The target is small ribosomal subunit protein bS6, from the Terrabacteria group.

Target sequence: MRQYELMCILNPDLEESRIDEIVNRFQEIVRNNGGEVQGVDKWGKKRLAYPIKRFHDGYYVVMNFTGNNELLKELDRIAKITEENLRHIIVRRD

Starting nanobody, numbered sequentially along the chain: QVQLQESGGGLVQAGGSLRLSCAASGRTSSLFEMGWFRQAPGKEREFVTAIFIGSGDTNYADSVKGRFTISRDNAKNTAYLQMNSLKPEDTAVYYCAGWSLGSRRSGSIEKYWGQGTQVTVSS

Modelled complex:
């Protein structure tokens, strides 16, 4: 088990409740795949350096968690198919 | 700290090609995006292109679409800008940019700049 940080840039026009649903789904993936969620920080709407899918802003969320490679693959897979997720990256924090 | 070092600038004839490199060093583990901006004399620094490190997704300013290509070598932490069909209006100092995650408590995105490399396109 290693420490990781997921950063997502979500559609900036989402209602807070939808943001919470997406974030909760990511947390469930971590827990259901043997990991532990260490924290979730909603950084909020920020101006993008360039447009993504015609959005000039993005809603930033950062989740810190523990996991293994299998968990990372599943989290990455789900993030990729989440329509409201514009971009994401998982970095090793250690 | 992330350090960015550009190379590859120079003088080229209109219609020619040039390739820029930007090597990232230091604490690169939180680096999630690299890109290029440019600044012509008397103008504001403007966005050229960027690449998202995880997915490899790219974006381009309209003025360079179809002529410029950004790519990245993840093993070397190096971004490349291939510039084709260069025009005099592409003349500028080109700056590498990098974005990394700051501390979780600060909620910050840290932005880094290289020193810049001159590209001059003559007619």
């Amino acid at each position: 088990m290693r420490q990781y940080e997921l950063m997502c840039i979500l559609n900036p026009d989402l209602e807070e409740s939808r943001i919470d649903e997406i974030v909760n789904r990511f947390q469930e993936i971590v827990r259901n795949n043997g990991g532990e969620v260490q924290g979730v920080d909603k950084w909020g709407k920020k101006r993008l350096a360039y447009p993504i899918k015609r959005f000039h802003d993005g809603y930033y969320v950062v989740m810190n968690f523990t996991g293994n490679n299998e968990l990372l693959k599943e989290l990455d897979r789900i993030a990729k198919i989440t329509e409201e997720n514009l971009r994401h990256i998982i970095v090793r924090r250690d | 700290q992330v350090q960015l070092q550009e190379s590859g600038g120079g003088l080229v004839q209109a219609g020619g090609s040039l390739r820029l490199s930007c090597a990232a060093s230091g604490r690169t583990s939180s680096l999630f995006e690299m890109g290029w901006f440019r600044q012509a004399p008397g103008k504001e620094r403007e966005f050229v292109t960027a690449i998202f490190i995880g997915s490899g997704d790219t974006n381009y300013a309209d003025s360079v679409k179809g002529r410029f290509t950004i790519s990245r070598d993840n093993a070397k932490n190096t971004a490349y800008l291939q510039m084709n069909s260069l025009k005099p209006e592409d003349t500028a100092v080109y700056y590498c940019a990098g974005w990394s995650l700051g501390s979780r408590r600060s909620g910050s995105i840290e932005k880094y700049w290289g020193q810049g490399t001159q590209v001059t396109v003559s007619s």

All structures and effects described here come from a structure prediction model, and real binding may differ.

The first design, Ser108His in CDR3, is predicted to bind about as well as the starting nanobody. Serine only grazes the target's Trp43, and the larger histidine does no more. Elsewhere, the backbone of the binder's Gly102 gains a hydrogen bond to the target's Arg93, while the binder's Arg104 fits less closely against the target's Asp41. The starting sequence remains the current lead.

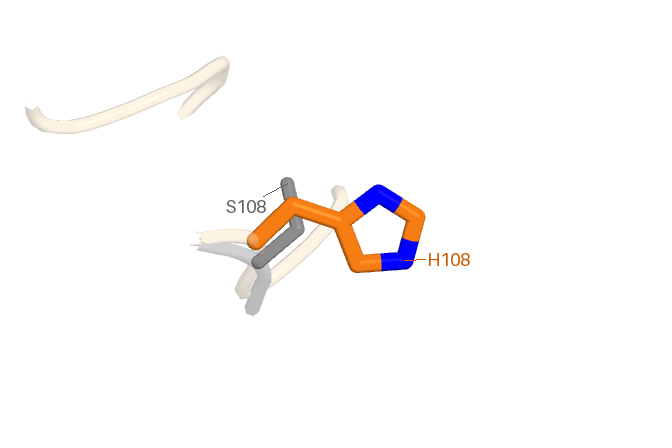
Ser108His, with the old side chain in gray and the new one in orange; target residues, blue in these close-ups, are too distant to be drawn here. Each close-up shows one of several predicted models, with close polar atoms joined by dashes; the discussion ignores those that don't recur across predictions.

Leu101Arg, also in CDR3, is disfavored by the calculation. Leucine lies against Glu5, Met7 and Trp43 on the target's strands, whereas with arginine the model cannot place the nanobody reliably. There are no new contacts to interpret, but a charged group is plausibly a poor replacement for a hydrocarbon beside methionine and tryptophan. Leu101 stays.

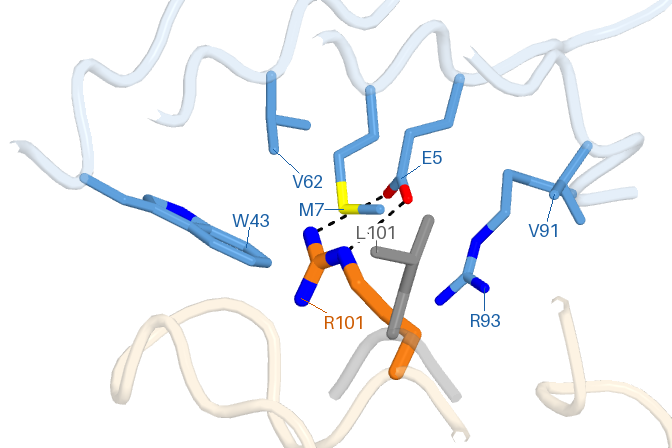
Leu101Arg, shown with the target's Glu5, Met7, Trp43, Val62, Val91 and Arg93.

With Asp57Trp in CDR2, the nanobody is predicted to bind worse. The aspartate rests against the target's Arg87 and forms a salt bridge with it. Tryptophan removes the charge and adds a large, rigid ring system, and no dependable binding arrangement emerges. This design alone cannot tell us which of those changes matters, and it is dropped.

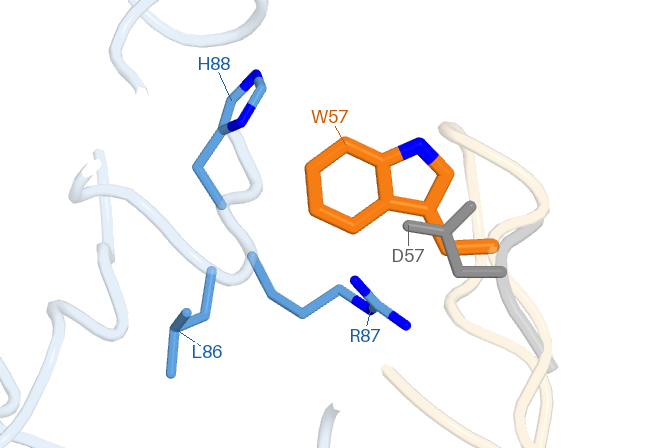
Asp57Trp, shown with the target's Leu86, Arg87 and His88.

Arg104Leu in CDR3 leaves predicted binding essentially unchanged. Arginine lies along the target's Gly39, Asp41 and Asn64 and pairs its charge with Asp41. Leucine gives all this up and touches the target's Arg93 instead, to which the backbone of the binder's Gly102 also forms a hydrogen bond. Either the new contacts compensate or the old salt bridge is worth little, as is common for ion pairs exposed to water. The substitution is not kept.

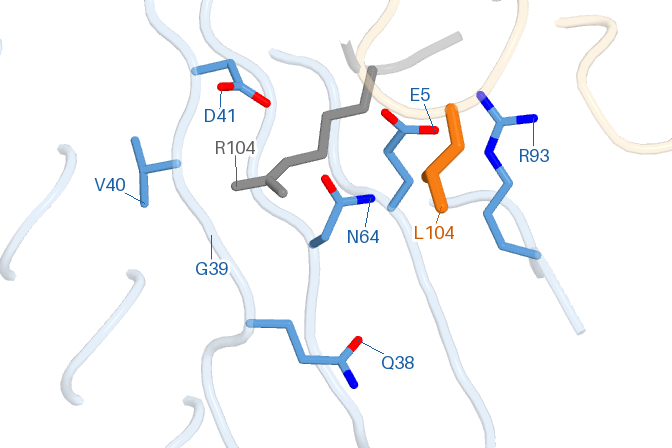
Arg104Leu, shown with target residues including Gly39, Asp41, Asn64 and Arg93.

The calculation is likewise indifferent to Asp57Leu. Leucine still leans on the target's Arg87, although it cannot form a salt bridge. Since the charge can go without an evident penalty, the earlier trouble with tryptophan more likely comes from its size or shape. The current lead keeps Asp57.

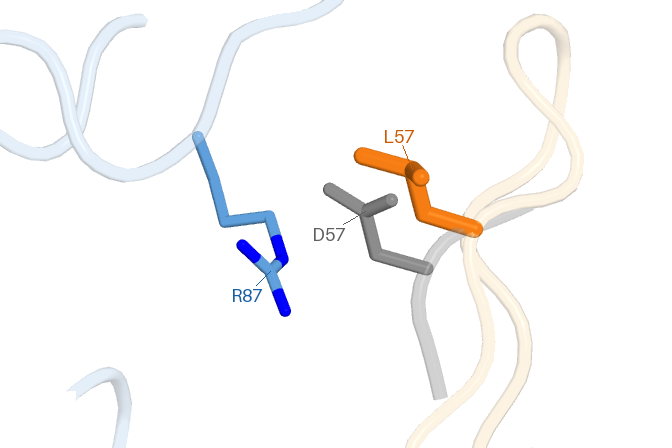
Asp57Leu, shown with the target's Arg87.

Gly107Asp in CDR3 is neither favored nor disfavored. Glycine only brushes the target's Trp43 and Lys46, and aspartate makes fuller contact with Trp43. The hydrogen bond from the binder's Gly102 to the target's Arg93 appears again, but the binder's Ile53 loses the target's Ile89, and its Arg104 loses the target's Asp41, salt bridge included. There seems to be room for a side chain at 107, though this one brings no net gain and is left behind.

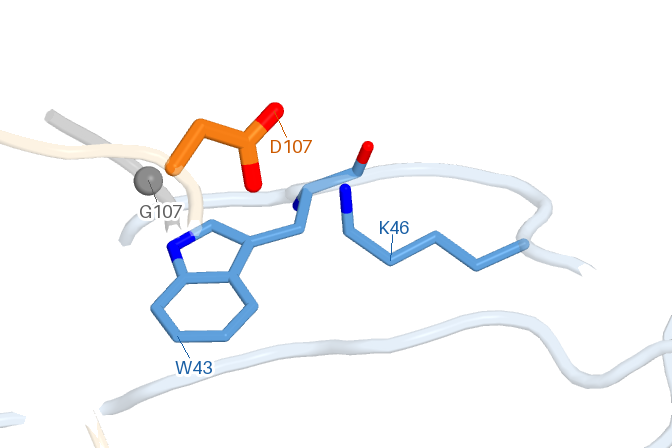
Gly107Asp, shown with the target's Trp43 and Lys46.

For Arg104Gln, predicted binding again stays about level. The neutral glutamine has no consistent partner on the target, so arginine's contacts with Gly39, Asp41 and Asn64 disappear. The binder's Gly102 gains its hydrogen bond to the target's Arg93, and its Ile53 slips away from the target's Ile89. Together with the leucine result, this suggests that position 104 carries little of the interface. The current lead is unchanged.

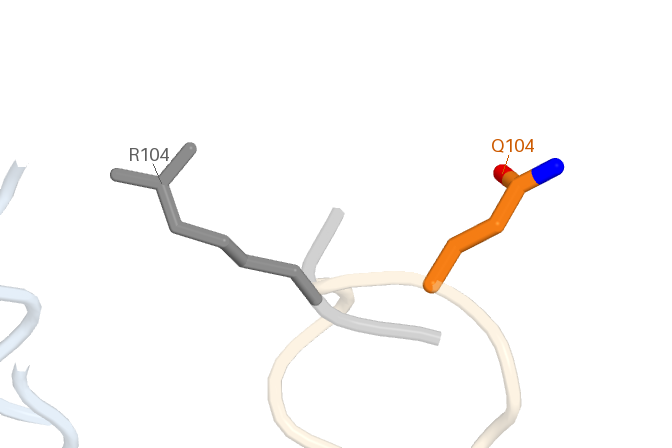
Arg104Gln, with the old binder superimposed on the new pose and no target residue near enough to be drawn.

Asn59Ser in CDR2 is predicted to bind better. Asparagine sits against Tyr50, in a loop of the target. Serine preserves that contact and adds a hydrogen bond to the target's Arg87, perhaps because the shorter side chain puts its oxygen at a more suitable distance. The binder's Trp99 also reaches the target's Tyr50, while its Arg104 loses some close contact with the target's Asp41. A smaller residue can thus make more useful interactions than a larger one. This design becomes the current lead.

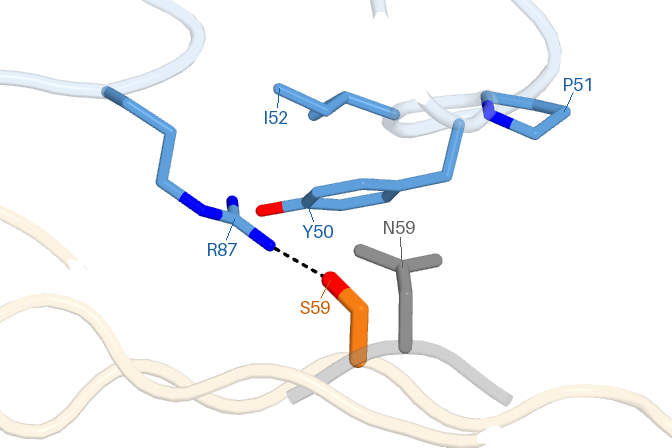
Asn59Ser, shown with the target's Tyr50, Pro51, Ile52 and Arg87.

Added to that lead, Gly107Arg is favored by the calculation. Here the glycine already makes a backbone hydrogen bond to the target's Lys46. Arginine retains it, lies against the target's Trp43 and forms a salt bridge with the target's Asp41. Aspartate also touched Trp43 without a net benefit, so the likely advantage is arginine's combination of reach and positive charge, which suits an aromatic ring with an acid nearby. The substitution is carried forward alongside Ser59.

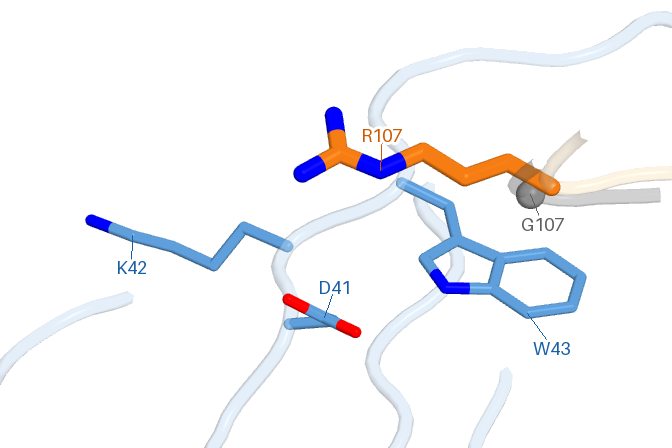
Gly107Arg, shown with the target's Asp41, Lys42 and Trp43.

Leu101Arg, now made in the updated lead, is predicted to bind worse. This time the contacts can be read: like leucine, arginine touches the target's Glu5, Met7 and Trp43, and it even forms a salt bridge with Glu5. However, it also brings its positive charge close to the target's Arg93. The binder's Phe52 loses the target's Met7, and its Arg104 loses the salt bridge to the target's Asp41. Repulsion and a disturbed hydrophobic patch probably outweigh the new ion pair, so leucine is retained.

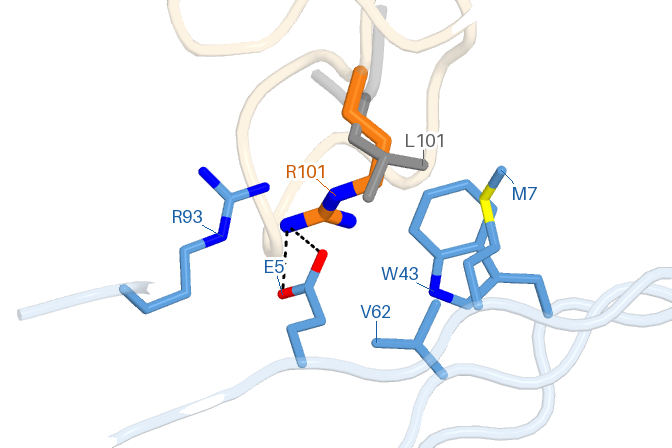
Leu101Arg, shown with the target's Glu5, Met7, Trp43, Val62 and Arg93.

Phe52Trp in CDR2 makes no appreciable difference to predicted binding. Phenylalanine contacts the target's Met7, Arg87 and His88. Tryptophan keeps these, extends to Ile9 and Ile89, and forms a hydrogen bond to Tyr50. In CDR3, Gly102 gains its bond to the target's Arg93, but Leu101 loses the target's Trp43, Arg104 its salt bridge to Asp41, and Arg107 its backbone bond to Lys46. What one loop gains, the other appears to give back, and Phe52 stays.

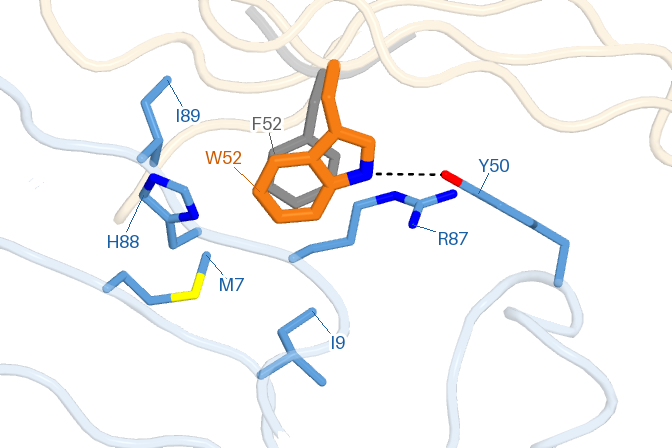
Phe52Trp, shown with the target's Met7, Ile9, Tyr50, Arg87, His88 and Ile89.

The calculation favors Trp99Phe in CDR3. Both aromatic side chains rest on the target's Ala49, so the local contact does not explain the gain. The visible difference is farther along the loop, where the binder's Arg107 adds a hydrogen bond to the backbone of the target's Lys42. One possibility is that the smaller ring lets CDR3 settle more comfortably. Phe99 joins Ser59 and Arg107 in the current lead.

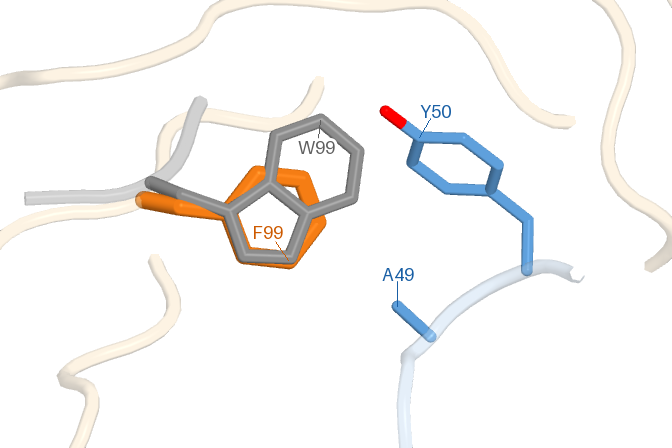
Trp99Phe, shown with the target's Ala49 and Tyr50.

On this background, Ser108His is predicted to bind worse. Serine and histidine both make only marginal contact with the target's Trp43 and Lys46, but the neighboring Arg107 of the binder loses its hydrogen bond to the backbone of the target's Lys42. The same substitution was neutral when residue 107 was glycine, which suggests that its cost comes from unsettling the arginine. Ser108 is kept.

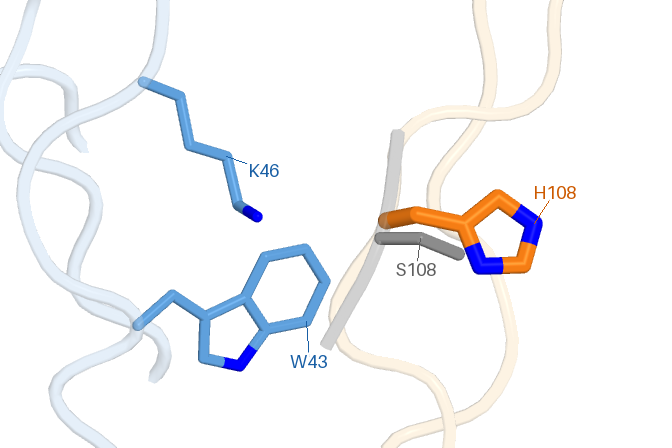
Ser108His, shown with the target's Trp43 and Lys46.

Ala50Phe in CDR2 is disfavored by the calculation. The binder's alanine touches the target's Tyr50, as does the phenylalanine that replaces it, and the binder's Phe52 gains contact with the target's Ile89. No lost contact accounts for the result. The binder's Glu33, Phe47 and Ser59 already surround that tyrosine, so another ring may crowd the site. Alanine remains.

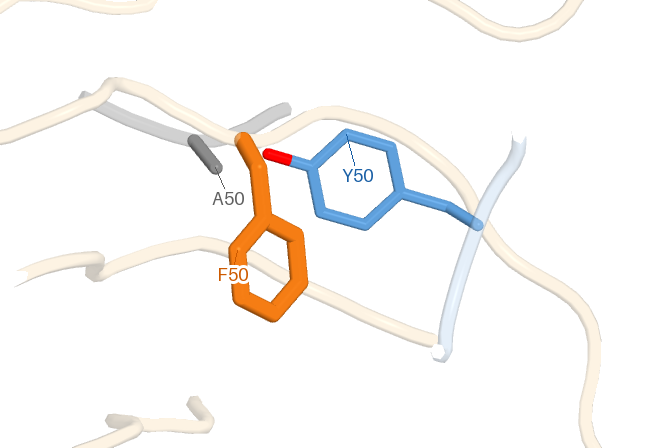
Ala50Phe in the binder, shown with the target's Tyr50.

With Phe32Asp in CDR1, the design is predicted to bind far worse. Phenylalanine covers the target's Met7 and Ile89, while aspartate reaches only Ile89, and the nanobody shifts on the target. The binder's Glu33 gains a salt bridge to the target's Arg87, and its Phe37 and Phe99 meet the target's Tyr50. Meanwhile, its Glu33 and Ala50 no longer lie against that tyrosine, and its Ile53 leaves the target's Ile89. The ring at 32 appears to be a hydrophobic anchor whose loss the rearranged contacts cannot repay. The design is discarded.

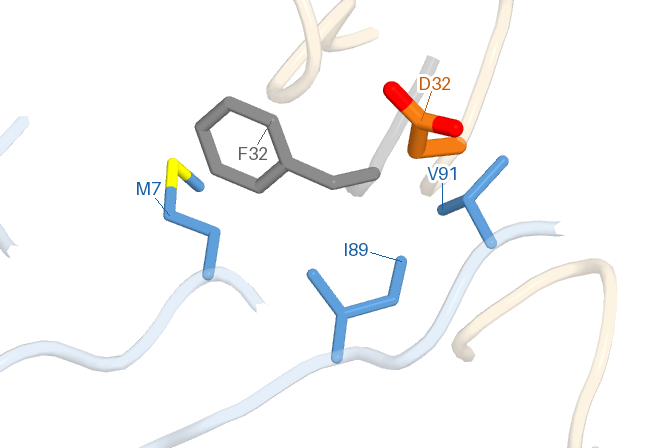
Phe32Asp, shown with the target's Met7, Ile89 and Val91.

Lys111Ile in CDR3 is predicted to bind much as the current lead does. Lysine has no stable contact with the target, and isoleucine merely skims the target's Ala49. A hydrophobic side chain presumably offers little when it is too peripheral to bury much surface. Lys111 stays.

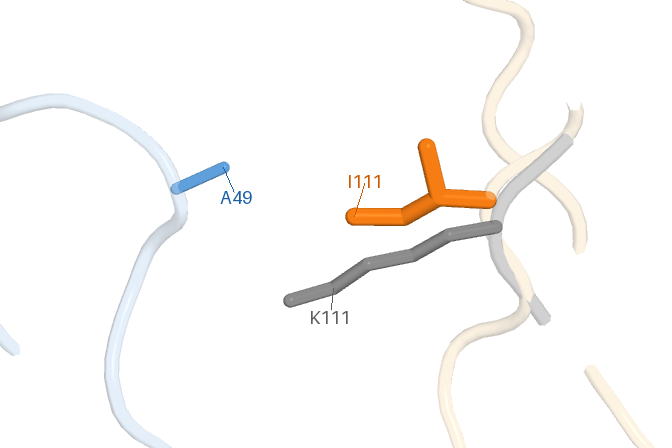
Lys111Ile, shown with the target's Ala49.

Phe32Asn is strongly disfavored by the calculation. Like aspartate, asparagine holds on to the target's Ile89 but loses Met7. The binder's Phe52 picks up the target's Ile89, while its Ile53 loses that residue and its Asp57 moves off the target's Arg87. Because asparagine is neutral, charge alone cannot explain both results at position 32. The shared cause is more likely the exchange of a large nonpolar ring for a small polar group, and Phe32 is retained.

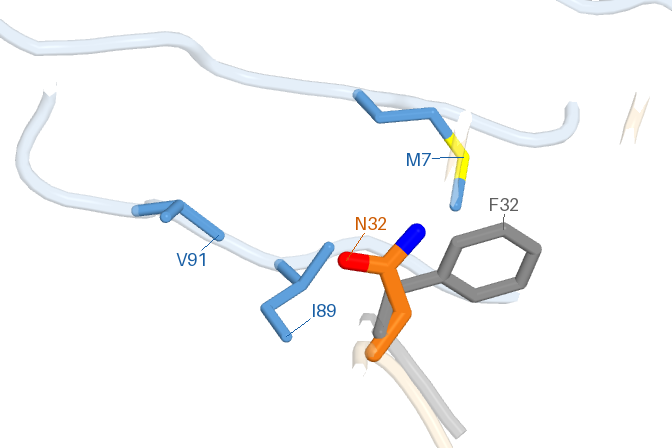
Phe32Asn, shown with the target's Met7, Ile89 and Val91.

The best design overall is Asn59Ser + Trp99Phe + Gly107Arg. It is predicted to bind far better than the starting nanobody, with moderate confidence in the modelled interface.

Final sequence: QVQLQESGGGLVQAGGSLRLSCAASGRTSSLFEMGWFRQAPGKEREFVTAIFIGSGDTSYADSVKGRFTISRDNAKNTAYLQMNSLKPEDTAVYYCAGFSLGSRRSRSIEKYWGQGTQVTVSS

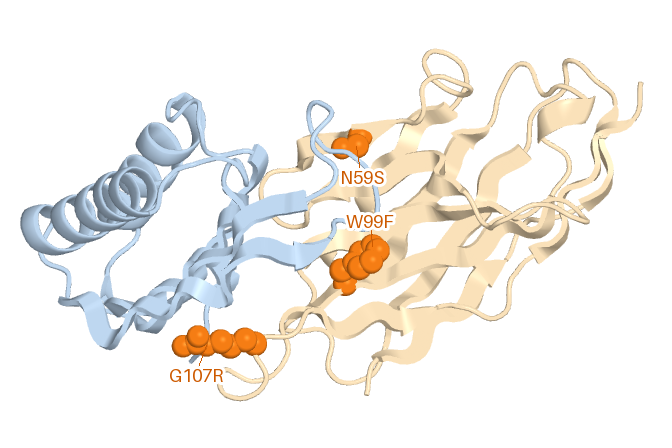
The final complex, with the target in pale blue, the binder in pale orange and the side chains that differ from the start as orange spheres.

The predictions favor a binder that covers the target's Met7, Ile89 and Trp43 with nonpolar side chains. Phe32 has the strongest support, followed by Leu101. The binder's Phe52, Ile53 and Ile109 complete this surface, although enlarging 52 brings no net gain and the other two are untested. Next to that patch, the model favors arginine at 107, where it can lie on the target's Trp43, pair with Asp41 and form hydrogen bonds to Lys42 and Lys46. Around the target's Ala49, Tyr50 and Arg87, it prefers compact residues: alanine at 50, a hydrogen-bonding serine at 59, and phenylalanine over tryptophan at 99.

The calculations argue against small polar residues at 32, arginine at 101 near the target's Arg93, bulky rings at 50 and 57, and histidine at 108 once Arg107 is present. The charges at 57, 104 and 111 appear dispensable in the designs where they were replaced without a bulky ring. On this target, an added contact is most likely to improve predicted binding when it leaves the hydrophobic patch and the neighboring interactions intact.